Side-chain swaps in a minibinder against a bacterial glyoxalase

The target is a bacterial glyoxalase: MKVQDSYPVVVTNKLAECRDFYTRQLGFQVVFEASWFVYMASGGDHPFGIAFMTSNHPSQPPGPEAFNGKGMFLTLQVTDAAVEFEQLKKAGVSIAYSLKDEPWGQRRFGILDPAGMWVDVVQQIEPVPGFWDQYTSQ

The starting minibinder is: DSEDFRFFQKALEFSRKIDRVLVEHGASLEAVKLEKDEDGEWEYTGEAYKDGKPVARITVTEDDVYLEPLGDPEVIEVIEKVVEEFKKELR

Predicted complex (target, then binder):
């Protein structure tokens, strides 16, 4: 398979709220907008696309199921997670998981988007020495 | 409706392709809108901006793509290439 492009689509009835959240708080830009579908692209050197659509539109995969917040999350890799954390706090965004240095090598925090999707904001850091030894095939 | 879905897919593919080309040239796609007219025909419109100035307006209909150049000949040239390729797909 030669994939020409890809993007996730989140089924929700919170289109306007998601559009506003991603554009105003996360710096995404609306590339395509309809009454039932919004496609947005991130800023930066490697733009990432994500879409949201209503739960009852016939173009969605089978079944009128809205995203329930389970089994999936979005990772946004950033240069400085602490700077992003403070900026989102000042903007009044609710923090679902406070900024922490994780032993596997991430400085990260978590927020929830209006569709209930976890958004993990991550900076790469050095892992705690030896942490990965328990996952090697030795 | 199958005709509405076909237009939606084409317009989305076009808008994503234009956005990539614009970003590569320091521009952005803004003021995007998808709507039906009184006759039930779909129209997608968008405006390209660079340095806070409009450089193009683009309109996609079910049958054609229209480009209104407003500035920056280099950006217009790359938009024209995408428009010409997309028109071949509309035939």
């Amino acid at each position: 398979m030669k994939v020409q492009d890809s993007y996730p689509v989140v089924v929700t009835n919170k289109l306007a709220e998601c559009r506003d959240f991603y554009t105003r708080q996360l710096g995404f830009q609306v590339v395509f907008e309809a009454s039932w579908f919004v496609y947005m692209a991130s800023g930066g050197d490697h733009p990432f696309g994500i879409a949201f659509m209503t739960s009852n539109h016939p173009s969605q995969p089978p079944g009128p199921e809205a995203f329930n917040g389970k089994g999936m999350f979005l990772t946004l890799q950033v240069t400085d997670a602490a700077v992003e954390f403070e900026q989102l706090k000042k903007a009044g965004v609710s923090i679902a998981y406070s900024l922490k240095d994780e032993p596997w090598g991430q400085r990260r925090f978590g927020i929830l988007d209006p569709a209930g999707m976890w958004v993990d904001v991550v900076q790469q850091i050095e892992p705690v020495p030896g942490f990965w030894d328990q996952y090697t095939s030795q | 409706d199958s005709e509405d879905f076909r237009f939606f897919q084409k317009a989305l593919e076009f808008s994503r392709k234009i956005d990539r080309v614009l970003v590569e040239h320091g521009a952005s796609l803004e003021a995007v809108k998808l709507e039906k007219d009184e006759d039930g025909e779909w129209e997608y419109t968008g405006e390209a901006y660079k340095d806070g100035k409009p450089v193009a307006r683009i309109t996609v209909t079910e049958d054609d793509v229209y480009l209104e150049p407003l500035g920056d000949p280099e950006v217009i040239e790359v938009i024209e290439k995408v428009v010409e390729e997309f028109k071949k797909e509309l035939r």

All structures and outcomes here come from computation, not from measurement.

Round 1 makes S15A+R20K in the binder's first helix, where S15 rests on target F32 and R20 forms a salt bridge with target D5. The pair comes out ahead in the prediction and becomes the template, the best design so far, on which new swaps are made. Both contacts survive, and binder L29 now meets target V31. Alanine may suit a helix and an aromatic neighbour better than serine does, but neither swap is tested alone.

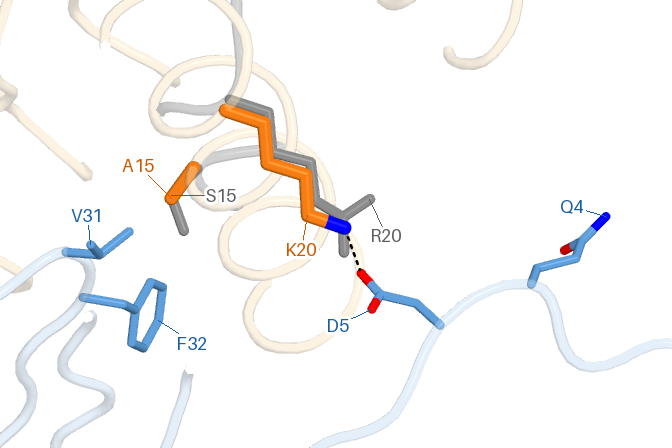
S15A+R20K beside target D5 and F32, with old side chains gray, new ones orange and target residues blue. Throughout, dashed lines are the polar contacts of just the one model drawn; some don't hold up in repeat predictions, and the text doesn't count them.

Round 2 tries L12Q+K20F on the same helix. Binder L12 sits against target F32, F37 and Y39, while K20 pairs with target D5. Binding is predicted to be far worse, and the template stays. The binder cannot be placed reliably, so there are no new contacts to read. A polar amide facing aromatic rings and the removal of a charge pair are both plausible costs.

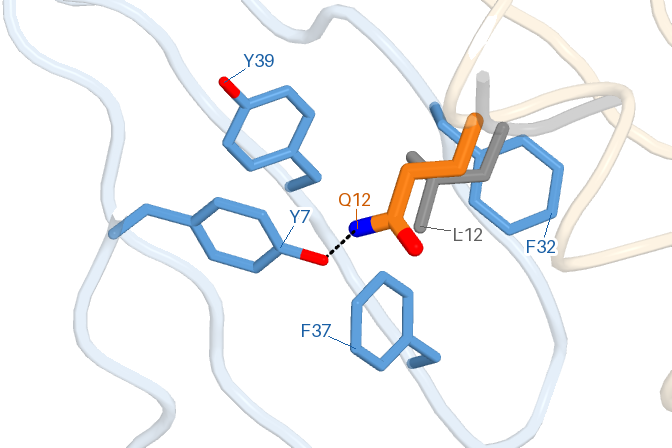
L12Q with target Y7, F32, F37 and Y39.

Round 3 is A15M alone, replacing the helix alanine that touches target F32. It is predicted to weaken binding and is dropped. Methionine only grazes target V31. Binder Y44 gains a hydrogen bond to the target E33 backbone, but binder V32 and L34 lose contact with target V31 and F32, respectively. The longer chain probably lacks room and disturbs its neighbours.

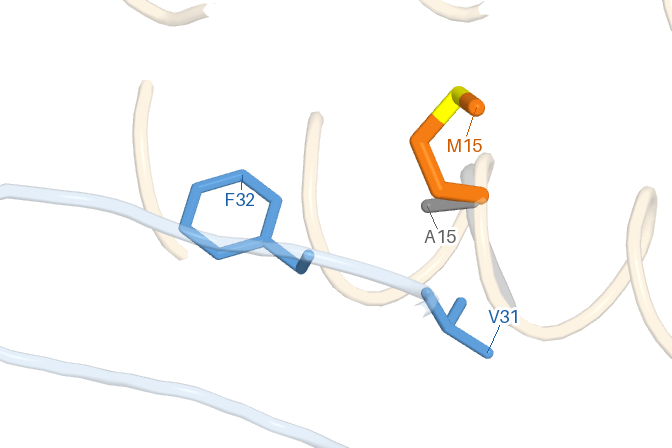
A15M with target V31 and F32.

In round 4, L12V+K20M replaces the leucine lying on target F32, F37 and Y39 and the lysine paired with target D5. The variant falls far behind the template in the prediction and is discarded. No dependable binding arrangement emerges. Valine is hydrophobic, but shorter and less comfortable in a helix than leucine, which may matter here. So may the missing positive charge.

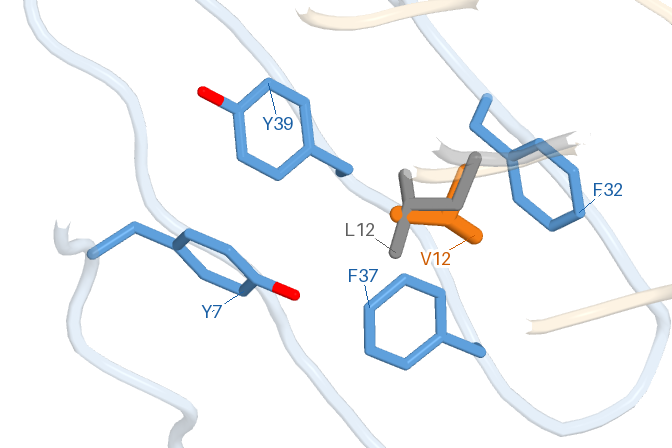
L12V with target Y7, F32, F37 and Y39.

Round 5 combines F8M+Y44W. F8, on the binder's first helix, contacts target F32, W36 and F37. Y44, on its third strand, touches target F32 and hydrogen bonds to the target V31 backbone. The pair is expected to reduce affinity and is not kept. Methionine retains only target W36, and tryptophan keeps target F32 without the hydrogen bond. Either loss could be responsible.

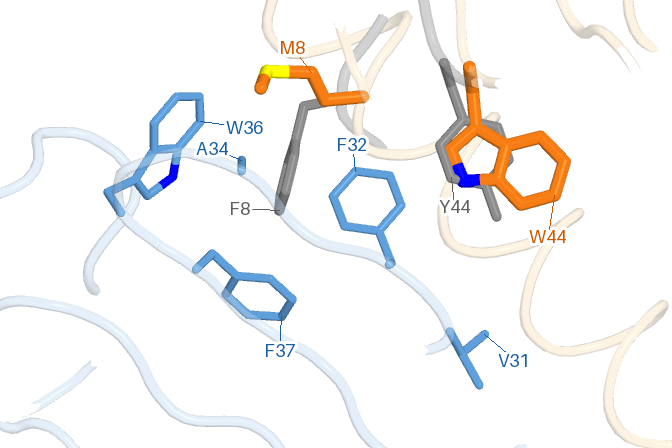
F8M+Y44W with target V31, F32, W36 and F37.

Round 6 puts S28E in the binder's first strand, where serine has no lasting target contact. The swap is predicted to strengthen binding and joins the template. Glutamate hydrogen bonds to target Q29, probably because it spans a gap that serine cannot.

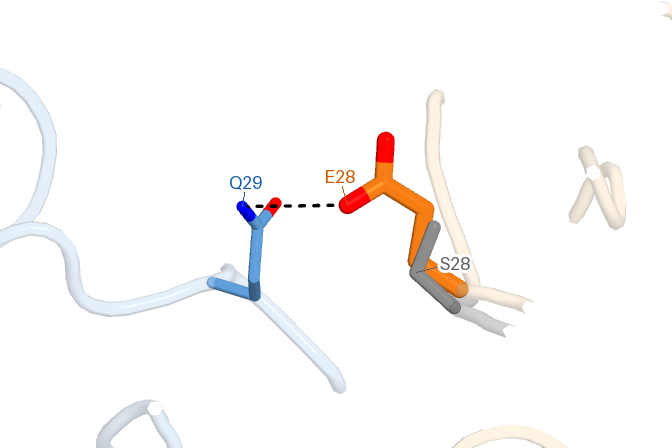
S28E with target Q29.

Round 7 makes D19H+V32A. The binder's helix residue D19 touches target V31, and its loop residue V32 lies against target V30, V31 and F32. Together the swaps are predicted to stabilize the complex, and both are kept. Histidine contacts target V31 and P47 and hydrogen bonds to target Q29. Alanine covers less surface, but its backbone now hydrogen bonds to that of target E33. These gains seem to outweigh the losses, which include the salt bridge from binder K20 to target D5.

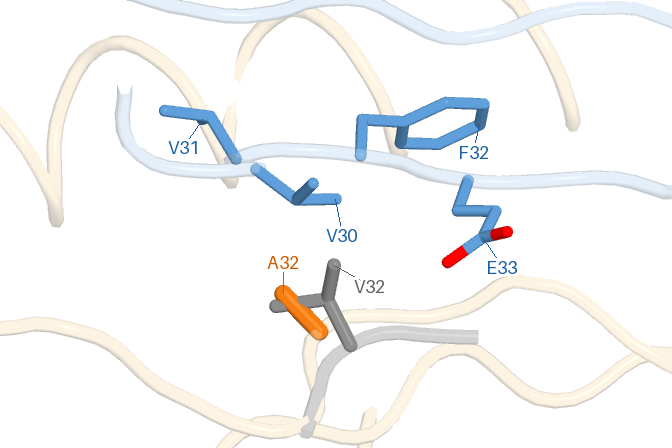
V32A with target V30, V31, F32 and E33.

Round 8 tests L12W+H19Y. Binder L12 now touches target Y7, F32, F37 and Y39, and H19 meets target Q29, V31 and P47. A large drop in affinity is predicted, so the template stands. Tryptophan keeps leucine's partners and hydrogen bonds to target Y7, while tyrosine rests on target Q29, V31 and A41 without histidine's hydrogen bond. Binder R16 also loses its hold on target Y39, suggesting that the extra bulk displaces useful interactions.

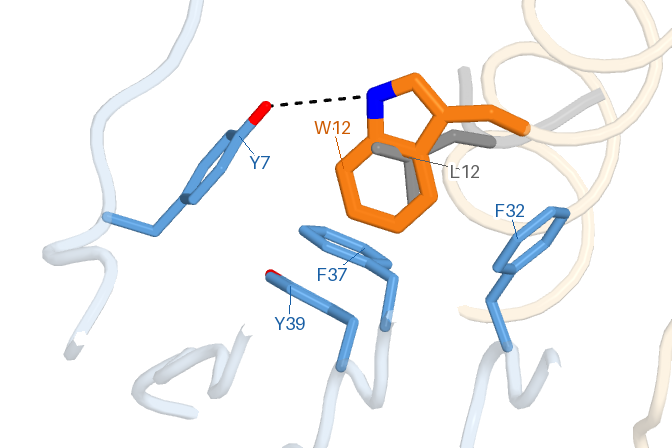
L12W with target Y7, F32, F37 and Y39.

Round 9 is R16D+L29Y. R16, on the binder's helix, forms a salt bridge with target D5, touches target Y7 and Y39, and hydrogen bonds to the latter. L29, on its first strand, contacts target V31 and makes a backbone hydrogen bond to target Q29. This version is predicted to bind worse and is set aside. Aspartate still bonds to target Y39 but brings negative charge close to target D5, and tyrosine only brushes the target strand. Repulsion and looser packing probably both contribute.

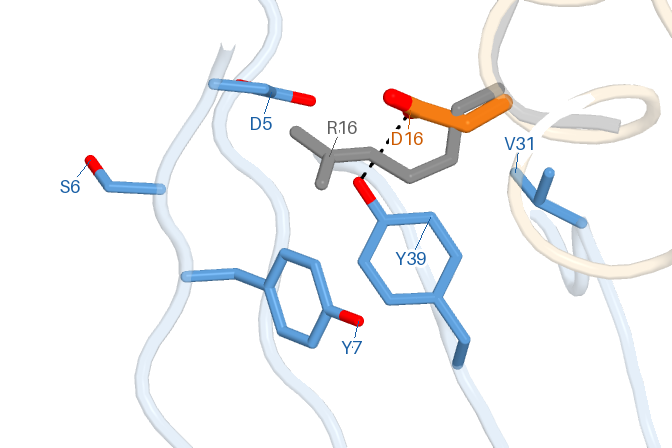
R16D with target D5, Y7 and Y39.

Round 10 brings Q9Y+L34F. The binder's helix residue Q9 has no steady partner. L34, on its second strand, touches target F32 and A34 and shares a backbone hydrogen bond with target E33. The pair is expected to enhance affinity and enters the template. Phenylalanine keeps those contacts and reaches target W36, while binder K33 gains a salt bridge with target E33. Tyrosine merely skims target P61. Broader aromatic packing is a plausible reason, though the two swaps' effects are not separated.

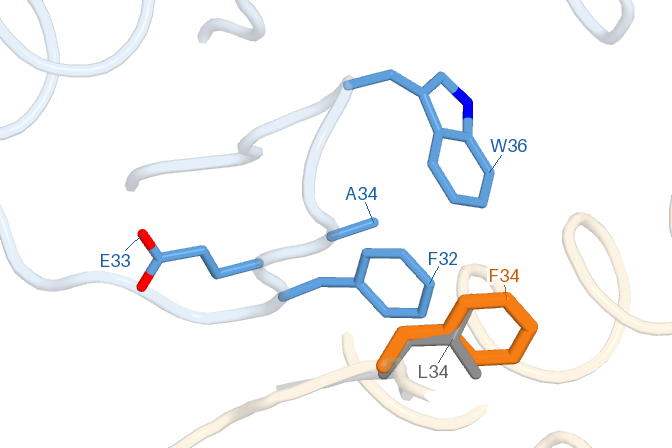
L34F with target F32, E33, A34 and W36.

Round 11 tries F5Y+Y9W, early in the binder's helix, where F5 rests on target S59 and Y9 skims target P61. Predicted binding is about the same, and the template is retained. Both new rings contact target P61, and tyrosine hydrogen bonds to the target Q60 backbone. The contacts do not explain why this brings no benefit.

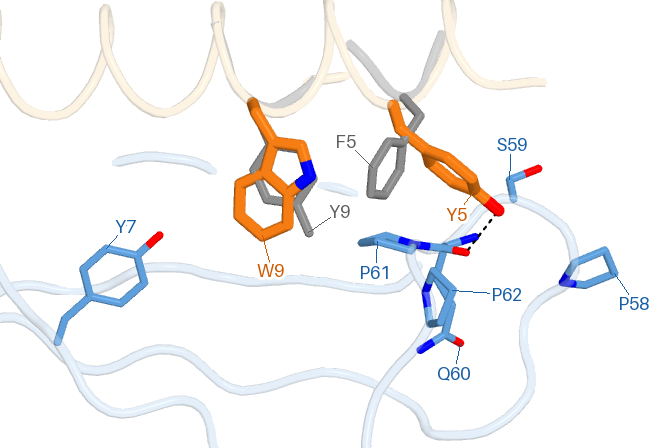
F5Y+Y9W with target S59, Q60 and P61.

In round 12, F5N+E28K replaces the ring on target S59 and the glutamate bonded to target Q29. The prediction comes out roughly level, and neither swap is adopted. Asparagine finds no stable contact, and lysine hardly reaches target Q29. Binder position 5 looks tolerant, and the hydrogen bond may not be the whole explanation for round 6.

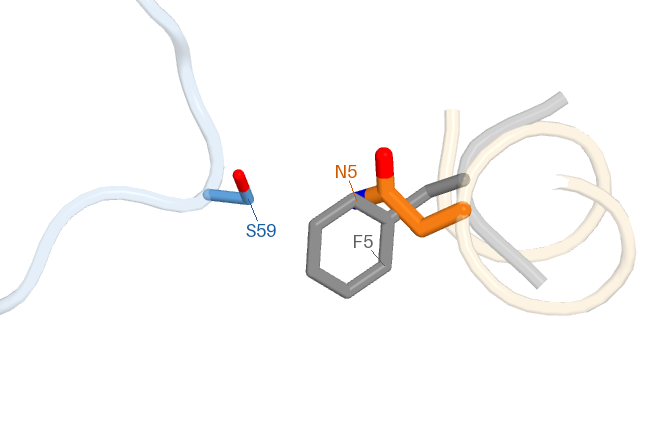
F5N with target S59.

Round 13 makes E28D+F34M. Binder E28 bonds to target Q29, and F34 lies against target F32, A34 and W36. These swaps are predicted to destabilize the complex and are dropped. The shorter aspartate scarcely meets target Q29, and methionine's side chain keeps only target F32. Binder A32 and K33 also lose their links to target E33, so the ring may help seat this whole stretch.

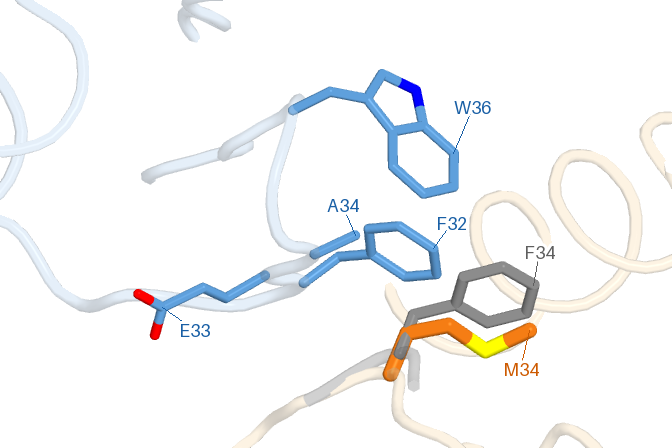
F34M with target F32, E33, A34 and W36.

Round 14 applies Y9T+R16P to the binder's helix, where Y9 grazes target P61 and R16 engages target D5, Y7 and Y39. It comes out behind in the prediction, leaving the template unchanged. Threonine has no steady contact, and proline only touches target Y39. Losing arginine's salt bridge and hydrogen bond probably hurts, and proline may also distort the helix.

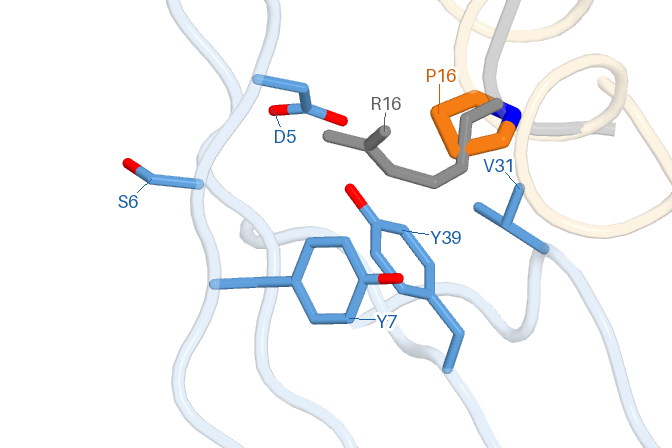
R16P with target D5, Y7 and Y39.

Round 15 is W42F, at a third-strand binder residue that leans on target W36. Expected affinity hardly moves, and the template keeps tryptophan. Phenylalanine makes the same contact, so a smaller ring appears sufficient.

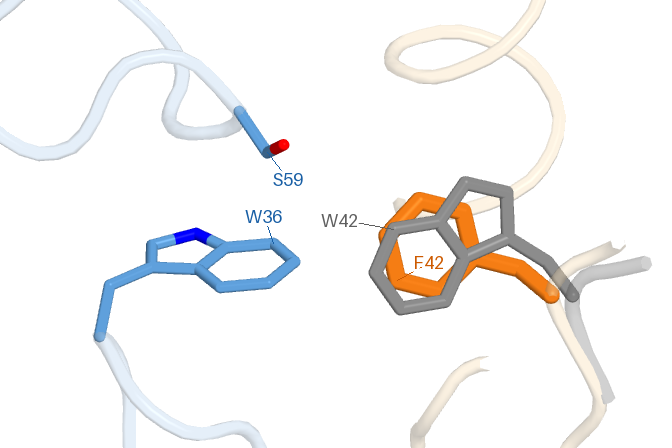
W42F with target W36 and S59.

Round 16 tests A11S, where the binder's helix touches target F32. Binding is predicted to be essentially unchanged, and alanine stays. Serine touches the same ring, presumably being small enough to fit.

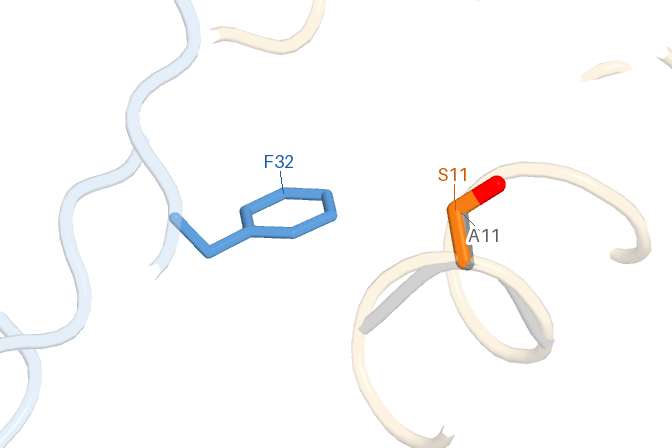
A11S with target F32.

Round 17 combines A15W+E28H, replacing the alanine on target F32 and the glutamate bonded to target Q29. The pair is predicted to weaken binding greatly and is discarded. Tryptophan still meets target F32, but histidine only brushes target Q29. Binder A32 loses target V31 and E33, and binder K33 loses its salt bridge. As with A15M, crowding at position 15 is the likely cause, although the second swap may contribute.

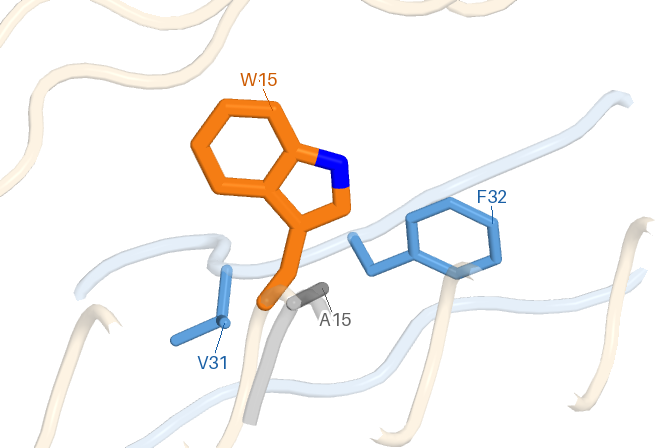
A15W with target V31 and F32.

The best design overall is the round 10 template, carrying Q9Y+S15A+D19H+R20K+S28E+V32A+L34F. It is predicted to bind far better than the start, with a confidently modelled interface. Its sequence is: DSEDFRFFYKALEFARKIHKVLVEHGAELEAAKFEKDEDGEWEYTGEAYKDGKPVARITVTEDDVYLEPLGDPEVIEVIEKVVEEFKKELR

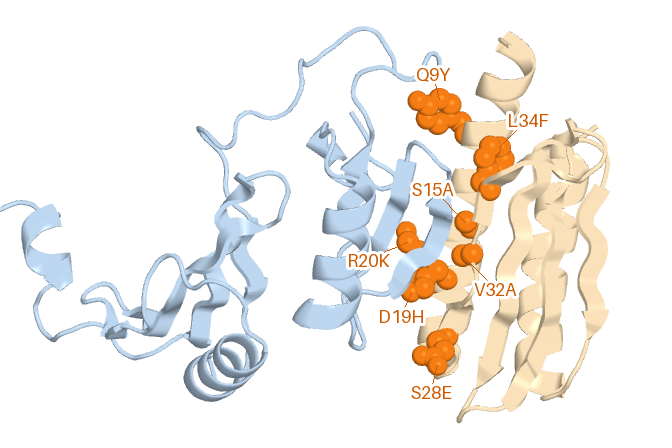
The whole final complex, with the target pale blue, the binder pale orange and side chains that differ from the start as orange spheres.

The predictions favor a binder that surrounds target F32 and the nearby W36, F37 and Y39 with well-fitted hydrophobic side chains: phenylalanine at binder positions 8 and 34, leucine at 12, tyrosine at 44 and a small residue at 15. Around that core they favor binder R16 facing target D5 and Y39, H19 together with A32, E28 reaching target Q29, and backbone hydrogen bonds from positions 32 and 34 to target E33. Many of these preferences rest on paired swaps.

Binder positions 5, 9, 11 and 42 appear more forgiving. The predictions argue against bulk at 15, negative charge or proline at 16, and methionine in place of the rings at 8 and 34. Every variant replacing binder L12 is predicted to bind far worse, though each also carries a second swap.